# Editing a nanobody against (3R)-3-hydroxyacyl-CoA dehydrogenase

The target was (3R)-3-hydroxyacyl-CoA dehydrogenase: MAAHLRLRGTLALVTGGGSGIGRAICARFAREGAQVAIADCDEAGAAQTLRGLQAGDHQALRVDVGCAKSVADLVAQIQARFSRPANVCVNCAGITMDEFLLKQTEEAFDAVLRVNLKGTFLVTQAVAKALVASGASGGSIINLGSIVGKVGNLGQVNYSASKAGVEALSKTAAKELARYGIRCNTVLPGFVRSPMTDKVPQKVLDKFAAMVPLGRLGEPEDVAEVCAFLASDDSRYITGASLEVTGGLFI

The starting nanobody, numbered sequentially along the chain: QVQLVESGGGLVQAGGSLRLSCAASRRTSDFDAMAWFRQAPGKEREFVAKIYLSGGFKTYGDSVKGRFTISRDNAEYLVYLQMDSLKPEDTAVYYCAARGGLEFGLPLLPYSYWGQGTQVTVSS

Co-folded model of the target and the binder:
Amino acid sequence: MAAHLRLRGTLALVTGGGSGIGRAICARFAREGAQVAIADCDEAGAAQTLRGLQAGDHQALRVDVGCAKSVADLVAQIQARFSRPANVCVNCAGITMDEFLLKQTEEAFDAVLRVNLKGTFLVTQAVAKALVASGASGGSIINLGSIVGKVGNLGQVNYSASKAGVEALSKTAAKELARYGIRCNTVLPGFVRSPMTDKVPQKVLDKFAAMVPLGRLGEPEDVAEVCAFLASDDSRYITGASLEVTGGLFI
Amino acid sequence: QVQLVESGGGLVQAGGSLRLSCAASRRTSDFDAMAWFRQAPGKEREFVAKIYLSGGFKTYGDSVKGRFTISRDNAEYLVYLQMDSLKPEDTAVYYCAARGGLEFGLPLLPYSYWGQGTQVTVSS
């Protein structure tokens, strides 16, 4: 049995798996032997991720993480499809609605918190309930925070508040779920490339890369590698932690 | 190179409707946000409507809230501005704009890409 299949026997739910970091996590998990439930509000994006995975038993599913009924339906669909609950969960769904404080609207504030914070709570709760009800021992919940949740960022009063909240809820979840052998950790990315990065002028990108001690923007794969570690038994003594995957940004 | 081209402008009577289109040379989902602005002669450019491409959330300027609707097409190359209950004071050149982003987020970026504008004239 090859050691590079650290996630053999894992059923992983990845929200936000239809693009960006979530897609990279899905690909990494499949490469390490996991079955992956790819969940996104963008069905086409989730299907694209599915087509890109190594052969295996995977599924693309639609979810609005900010809607409790949608999350309940997601968990039920996973149970029906795989005949067991996901024992690894990555909460990667998230949005931004950036605007300076003096112009930011209540509606954009609520929208970001609904997806990033409430959505992380709803999925974490639903997955944990399913695991506990099944009598399974063990599990790993990995929540995507952000370094801006610790330090703030201009134009992101809603996003930074939501990501700070994700880190805090993860610590409480870690304490409460430890008795069931379920770990809960947060990954805090810094500046990470995305399809939107191609729409930022190179001069601006160079300026932000210069702020990073490792001298470059992060890649989605940089984050996915850490998520695979936290999903595996290699991290069996890690719970309630916040892991900065930032290249040293803001130290 | 990103290009934005507006269309659908023209002359319309007060109370009427128009739909503006903004065609992007790249997928609209590759931007953080796309927006409509307008500028009447002798006035400063005014925010009209914005759609955040992640999540599809929409915001509107106070003067058009309830009358205008921003949306995008399923193929993700067009952004629309549906303008209903038009008034003479809506007369302006309407501009489409777009900005990029990062997964983490940068300081709020200005709109880097602008169309050439389309004229809307509302007669009484």
């Amino acid at each position: 049995m090859a050691a590079h299949l650290r996630l053999r026997g894992t059923l992983a739910l990845v929200t936000g798996g239809g693009s960006g970091i979530g897609r990279a996590i899905c690909a990494r998990f499949a490469r390490e032997g996991a079955q992956v439930a790819i969940a996104d509000c963008d069905e086409a994006g989730a299907a694209q991720t599915l087509r890109g995975l190594q052969a295996g038993d995977h599924q693309a599913l639609r979810v609005d993480v900010g809607c409790a009924k949608s999350v309940a339906d997601l968990v039920a669909q996973i149970q029906a499809r795989f005949s067991r609950p996901a024992n690894v969960c990555v909460n990667c769904a998230g949005i931004t609605m950036d605007e300076f404080l003096l112009k930011q609207t209540e509606e954009a504030f609520d929208a970001v918190l609904r997806v990033n914070l409430k959505g992380t709570f709803l999925v974490t709760q639903a997955v944990a309930k399913a695991l506990v009800a099944s009598g399974a021992s063990g599990g790993s919940i990995i929540n995507l925070g952000s370094i801006v949740g610790k330090v703030g960022n201009l134009g992101q009063v809603n996003y930074s508040a939501s990501k700070a909240g994700v880190e805090a809820l993860s610590k409480t979840a870690a304490k409460e779920l430890a008795r069931y052998g379920i770990r809960c950790n947060t990954v805090l990315p810094g500046f990470v490339r995305s399809p939107m990065t191609d729409k930022v002028p190179q001069k601006v990108l160079d300026k932000f890369a210069a702020m990073v001690p490792l001298g470059r923007l992060g890649e989605p794969e940089d984050v996915a590698e850490v998520c695979a570690f936290l999903a595996s038994d290699d991290s069996r003594y890690i719970t309630g932690a916040s892991l900065e995957v930032t290249g040293g940004l803001f130290i | 190179q990103v290009q934005l081209v507006e269309s659908g402008g023209g002359l319309v009577q007060a109370g009427g409707s128009l739909r503006l289109s903004c065609a992007a040379s790249r997928r609209t989902s590759d931007f953080d946000a796309m927006a409509w602005f307008r500028q009447a002669p002798g006035k400063e450019r005014e925010f009209v409507a914005k759609i955040y491409l992640s999540g599809g959330f929409k915001t509107y300027g106070d003067s058009v809230k309830g009358r205008f609707t921003i949306s995008r097409d399923n193929a993700e190359y067009l952004v629309y501005l549906q303008m209903d209950s038009l008034k003479p004071e809506d007369t302006a050149v309407y501009y489409c704009a777009a900005r990029g982003g990062l997964e983490f987020g940068l300081p709020l970026l200005p709109y880097s890409y602008w169309g050439q504008g389309t004229q809307v004239t509302v007669s009484s």

Nothing was tested at the bench, so every structure and every effect on binding here is a model's prediction.

## CDR2 and position 104

When F to V at position 57 and F to Q at position 104 were introduced, the predicted complex was tighter, and this variant became the current lead. In CDR2, valine kept phenylalanine's contacts with target M97, E107 and A108. In CDR3, where F104 had only grazed the target, glutamine settled against target I21 and P189 and hydrogen-bonded to Y159. Either edit could have supplied the gain.

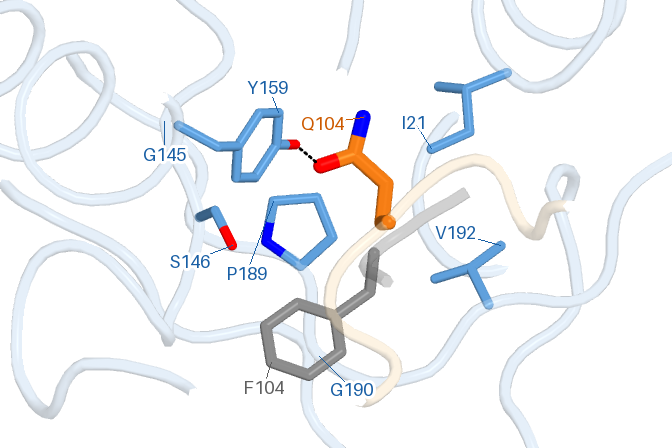
F to Q at position 104 near target I21, Y159 and P189, with the old side chain gray, the new one orange and target residues blue. These views use one predicted model apiece and draw its polar contacts as dashes; a bond that most other predictions lack is treated as absent in the text.

With Y to A at position 52 and G to P at position 55, predicted affinity decreased. Binder Y52 had lain against target M97 and D98, hydrogen-bonding to the D98 backbone. Neither new CDR2 residue held a steady contact, and the salt bridge from binder K50 to target E99 disappeared. Losing the tyrosine plausibly hurt, though proline may also have strained the loop.

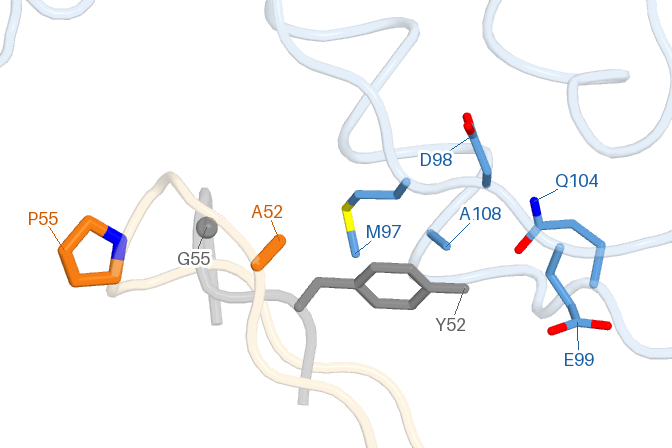
Y to A at position 52 and G to P at position 55, with target M97, D98 and E99.

Introduced alone, V to N at position 57 compromised computed affinity. Asparagine still reached target M97 but let go of helix residues E107 and A108, suggesting that this spot preferred a nonpolar side chain to a similarly sized amide.

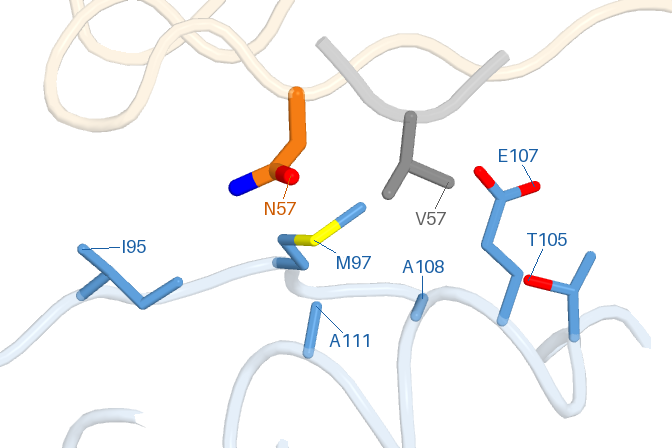
V to N at position 57, with target M97, E107 and A108.

Applied together, Y to L at position 52 and R to L at position 99 were predicted to be highly detrimental. Binder Y52 and R99 had both hydrogen-bonded to the backbone of target D98, which a leucine side chain cannot do. The model could not place this variant reliably, so its contacts were unknown.

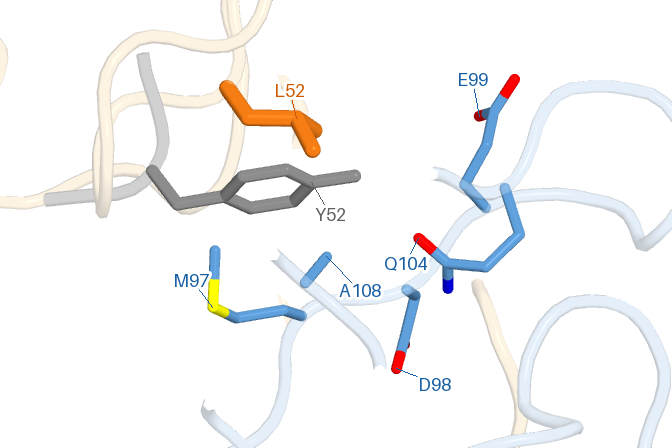
Y to L at position 52, with target M97, D98 and E99.

When D to M at position 32 and Y to V at position 52 went in, the modelled complex was much weaker. D32, in CDR1, had only brushed target T96 and M196, while Y52 had gripped M97 and D98. Again no trustworthy pose emerged. The missing tyrosine was the common thread, although it was never replaced alone.

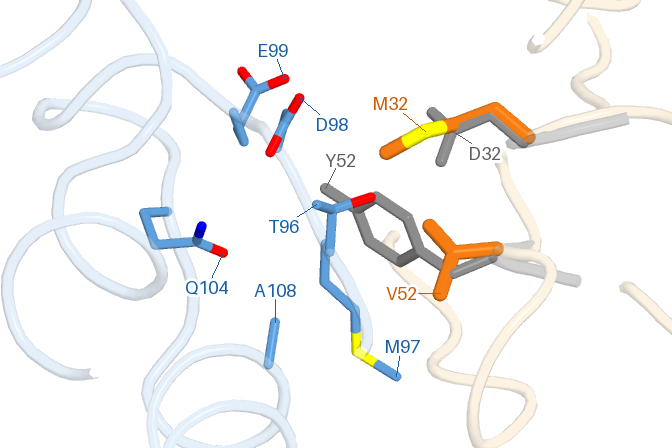
Y to V at position 52 and D to M at position 32, laid onto the earlier design's pose beside target T96, M97 and D98.

With K to T at position 58 and Q to F at position 104, predicted affinity stayed put, and so did the current lead. Threonine dropped a marginal contact with target E107. Phenylalanine gave up the hydrogen bond to target Y159, but added contacts with L144 and K163 and bonded through its backbone to S146, perhaps an even trade.

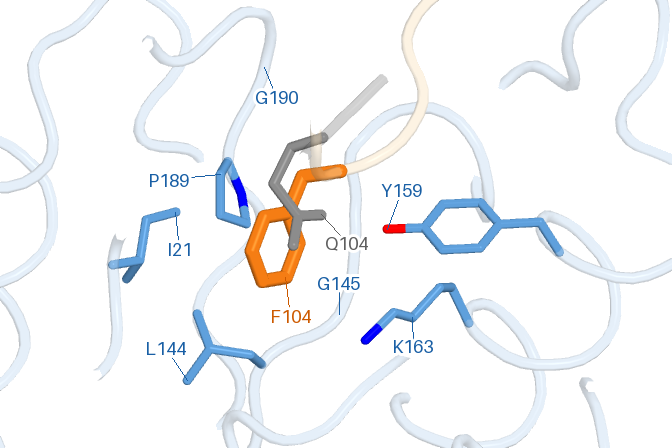
Q to F at position 104, with target I21, L144, Y159 and K163.

## CDR3 and the neighboring loops

Introduced as a pair, D to E at position 32 and E to L at position 103 improved computed affinity and were carried forward. The longer E32 reached the backbone of target D98 with a hydrogen bond, despite their like charges. In CDR3, E103 had touched target G20 and I21 and bonded to the I21 backbone, whereas leucine merely skimmed Y159 and S194. The new bond may have helped, as might removing a charge that is costly to bury.

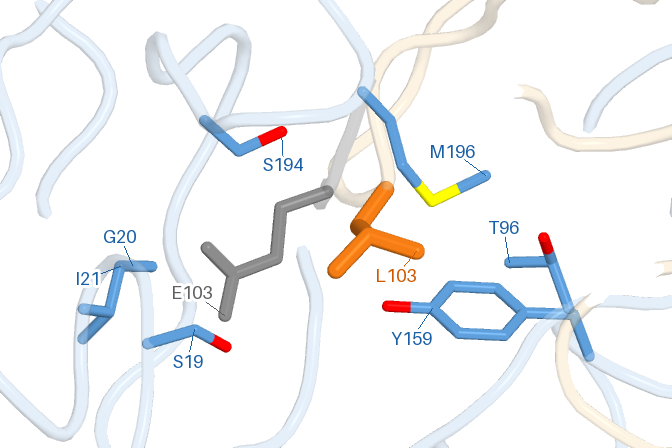
E to L at position 103, with target G20, I21, Y159 and S194.

Applied to this lead, V to A at position 57 was predicted to be very harmful. Like asparagine, alanine kept target M97 and lost E107 and A108. Being nonpolar was apparently not enough without the bulk to reach the helix.

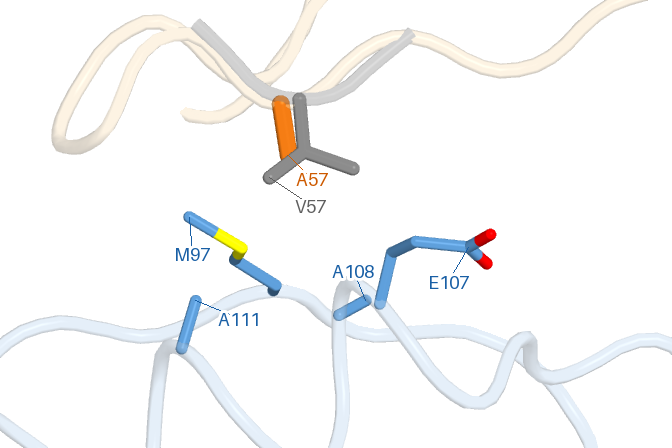
V to A at position 57, with target M97, E107 and A108.

When L to D at position 102 and L to F at position 103 were introduced, the predicted complex was essentially no different, and neither was kept. Aspartate abandoned leucine's contacts with target F191 and T197, while phenylalanine spread across target V192, R193, T197, L205 and L217. A loss and a gain may have cancelled.

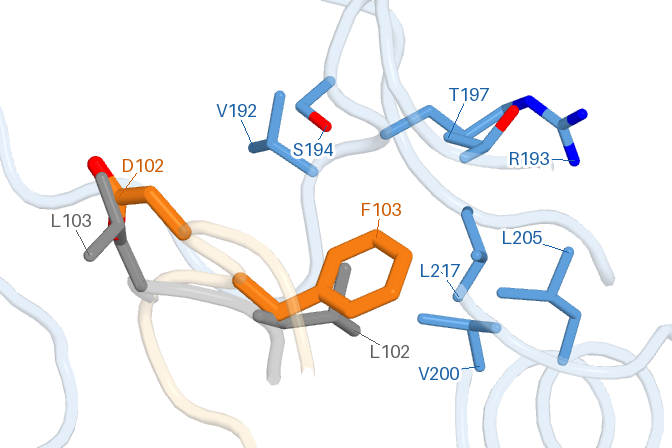
L to D at position 102 and L to F at position 103, with target V192, R193, T197, L205 and L217.

With L to A at position 108, expected affinity increased, making this the current lead. Leucine had rested against target D98, F100 and G155, whereas alanine hydrogen-bonded to D98 through its own backbone. Binder E32 gained contact with target T96 and L102 bonded to S194, though binder Q104 lost its bond to Y159. The smaller side chain may have let CDR3 settle differently.

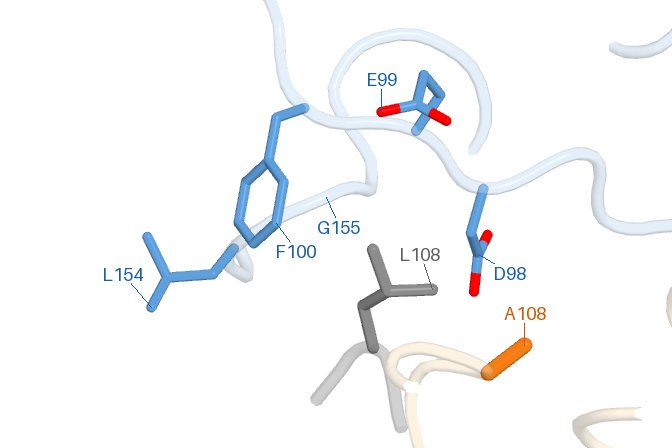
L to A at position 108, with target D98, F100 and G155.

Introduced into CDR1, R to K at position 27 left computed affinity about the same and was not retained. Arginine's salt bridge with target D42 faded to a glancing contact, suggesting that the bridge contributed little.

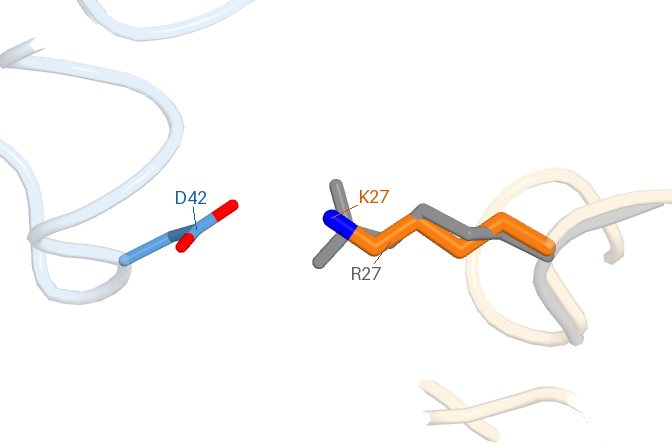
R to K at position 27, with target D42.

## The target's P189 to T197 stretch and its surroundings

Applied together, Q to Y at position 104 and G to N at position 105 were predicted to be beneficial, and both joined the current lead. Tyrosine preserved glutamine's contact with target I21 and its backbone pairing with V192, while also covering G20, R193 and S194. Where glycine had made only faint contacts, asparagine hydrogen-bonded to target S146 and Y159 and the backbones of P189 and G190. An amide can both donate and accept hydrogen bonds, which likely suited this polar cluster, but the edits shared the credit.

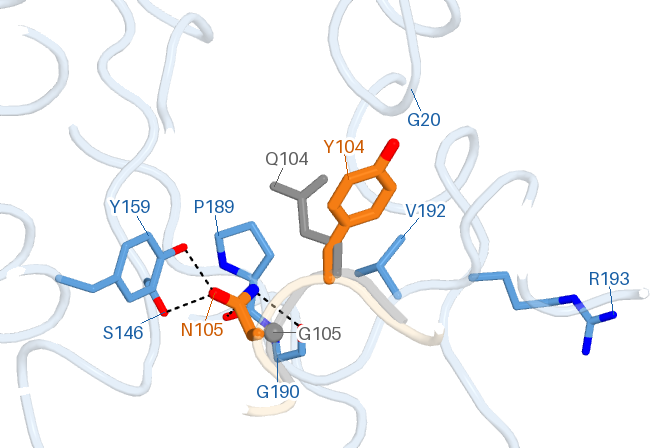
Q to Y at position 104 and G to N at position 105, with target S146, Y159, G190, V192 and R193.

When F to I at position 31 and E to D at position 32 were introduced, the modelled complex was far weaker. Isoleucine lost phenylalanine's hold on target M196. The shorter aspartate lost the T96 contact and the bond to the D98 backbone, yet stayed near D98's negative charge. CDR1 apparently needed reach at one or both positions.

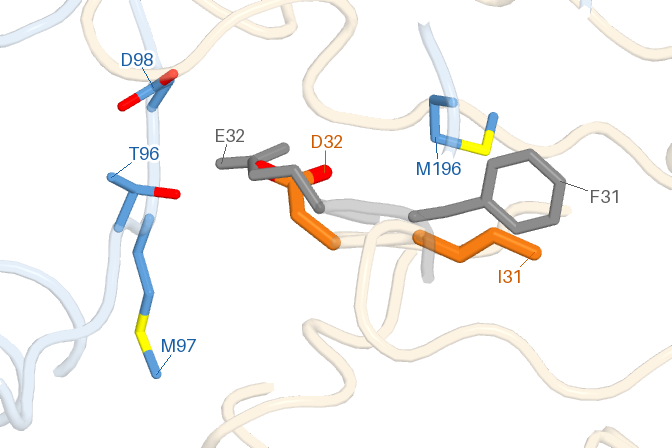
F to I at position 31 and E to D at position 32, with target T96, D98 and M196.

With K to R at position 50 and L to P at position 102, predicted affinity hardly moved, so the current lead stood. Arginine maintained the salt bridge to target E99. Proline lost contact with target F208 but kept V200 and the backbone-mediated bonds to S194 and T197, which may explain the tolerance.

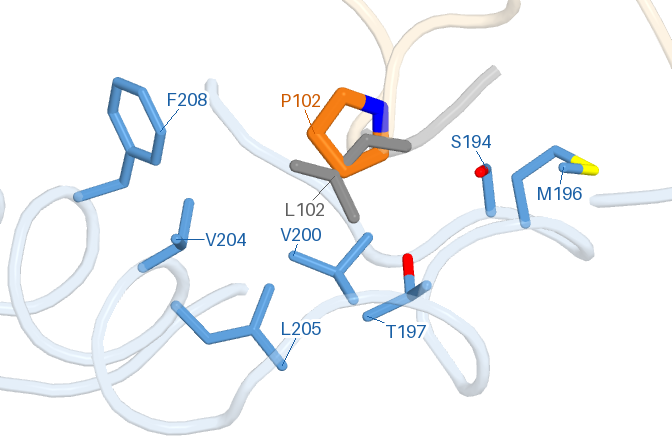
L to P at position 102, with target S194, T197, V200 and F208.

Introduced into CDR3, G to I at position 101 improved computed affinity and was carried forward. Both residues bonded to target S194 through their backbones, so direct contacts did not explain the gain. Nearby, binder L103, Y104 and N105 picked up target R193, P195 and N153 respectively, while binder R26 and D30 left M196. Replacing a flexible glycine may have steadied the loop.

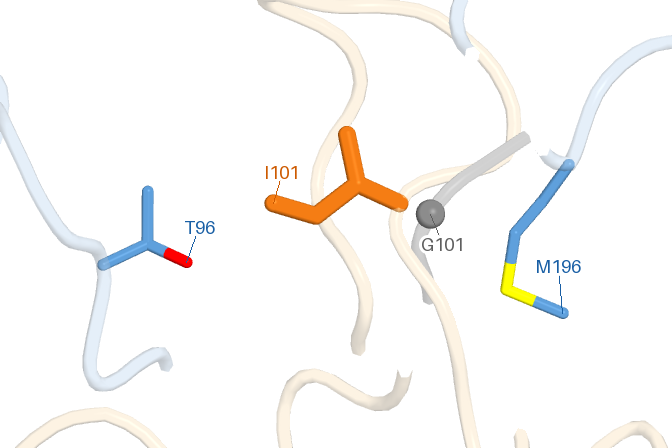
G to I at position 101, with target T96 and M196.

Applied to the current lead, V to F at position 57 and Y to V at position 104 were predicted to be detrimental. Phenylalanine swapped target A108 for A111. V104 retained target I21 and V192 but gave up G20, R193, S194 and P195, a plausible source of the loss.

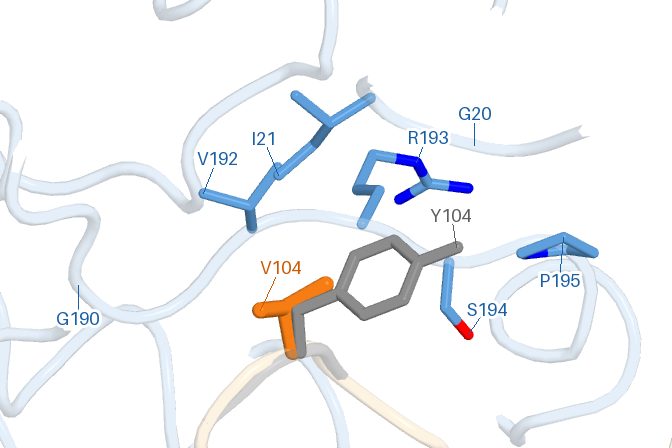
Y to V at position 104, with target G20, I21, V192, R193, S194 and P195.

When S to V at position 54 and Y to M at position 104 went in, the predicted complex was weaker. Valine touched target I95 just as serine had, while methionine shed the same contacts as V104. The repetition suggested that tyrosine's broad ring mattered, though both replacements had come with a second edit.

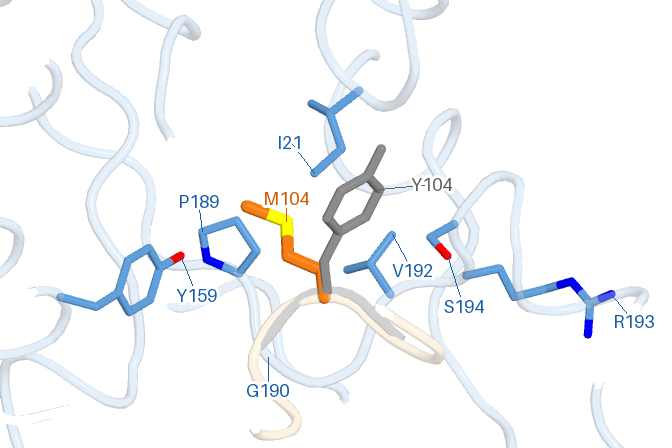
Y to M at position 104, with target I21, V192, R193 and S194.

## The whole interface

The best design was the lead that gained I101. It had a confidently modelled interface and was predicted to bind far better than the start: QVQLVESGGGLVQAGGSLRLSCAASRRTSDFEAMAWFRQAPGKEREFVAKIYLSGGVKTYGDSVKGRFTISRDNAEYLVYLQMDSLKPEDTAVYYCAARGILLYNLPALPYSYWGQGTQVTVSS

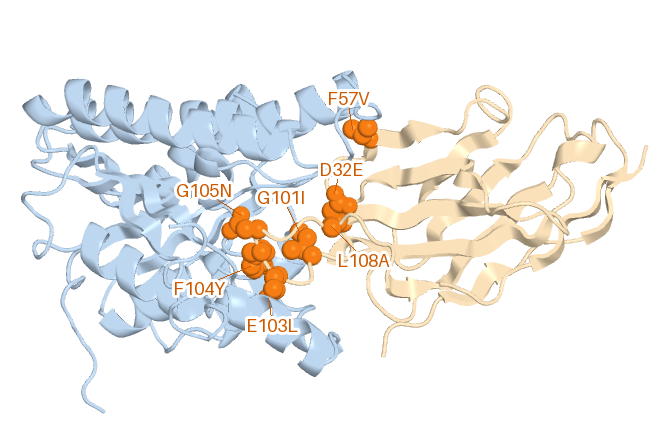
The final complex, with the target pale blue, the binder pale orange and side chains that differ from the start as orange spheres.

Along target residues 96 to 99, the predictions favor hydrogen bonds to the D98 backbone from binder E32, Y52 and R99, with a positive residue at position 50 facing E99. Binder position 57 suits a medium, nonpolar side chain such as valine, spanning target M97 and the helix at E107 and A108. Binder F31 covers target M196.

In CDR3, they favor isoleucine over glycine at 101 and alanine over leucine at 108. They also favor a hydrophobic residue at 103 near target F191 and F208, tyrosine at 104 across I21 and V192 to P195, and asparagine at 105 beside S146 and Y159. Binder positions 27 and 102 look more forgiving.

The clearest edits to avoid are alanine or asparagine at 57. On the less certain evidence of paired edits, the predictions also argue against replacing binder Y52, shortening F31 and E32, or trading Y104 for an aliphatic side chain.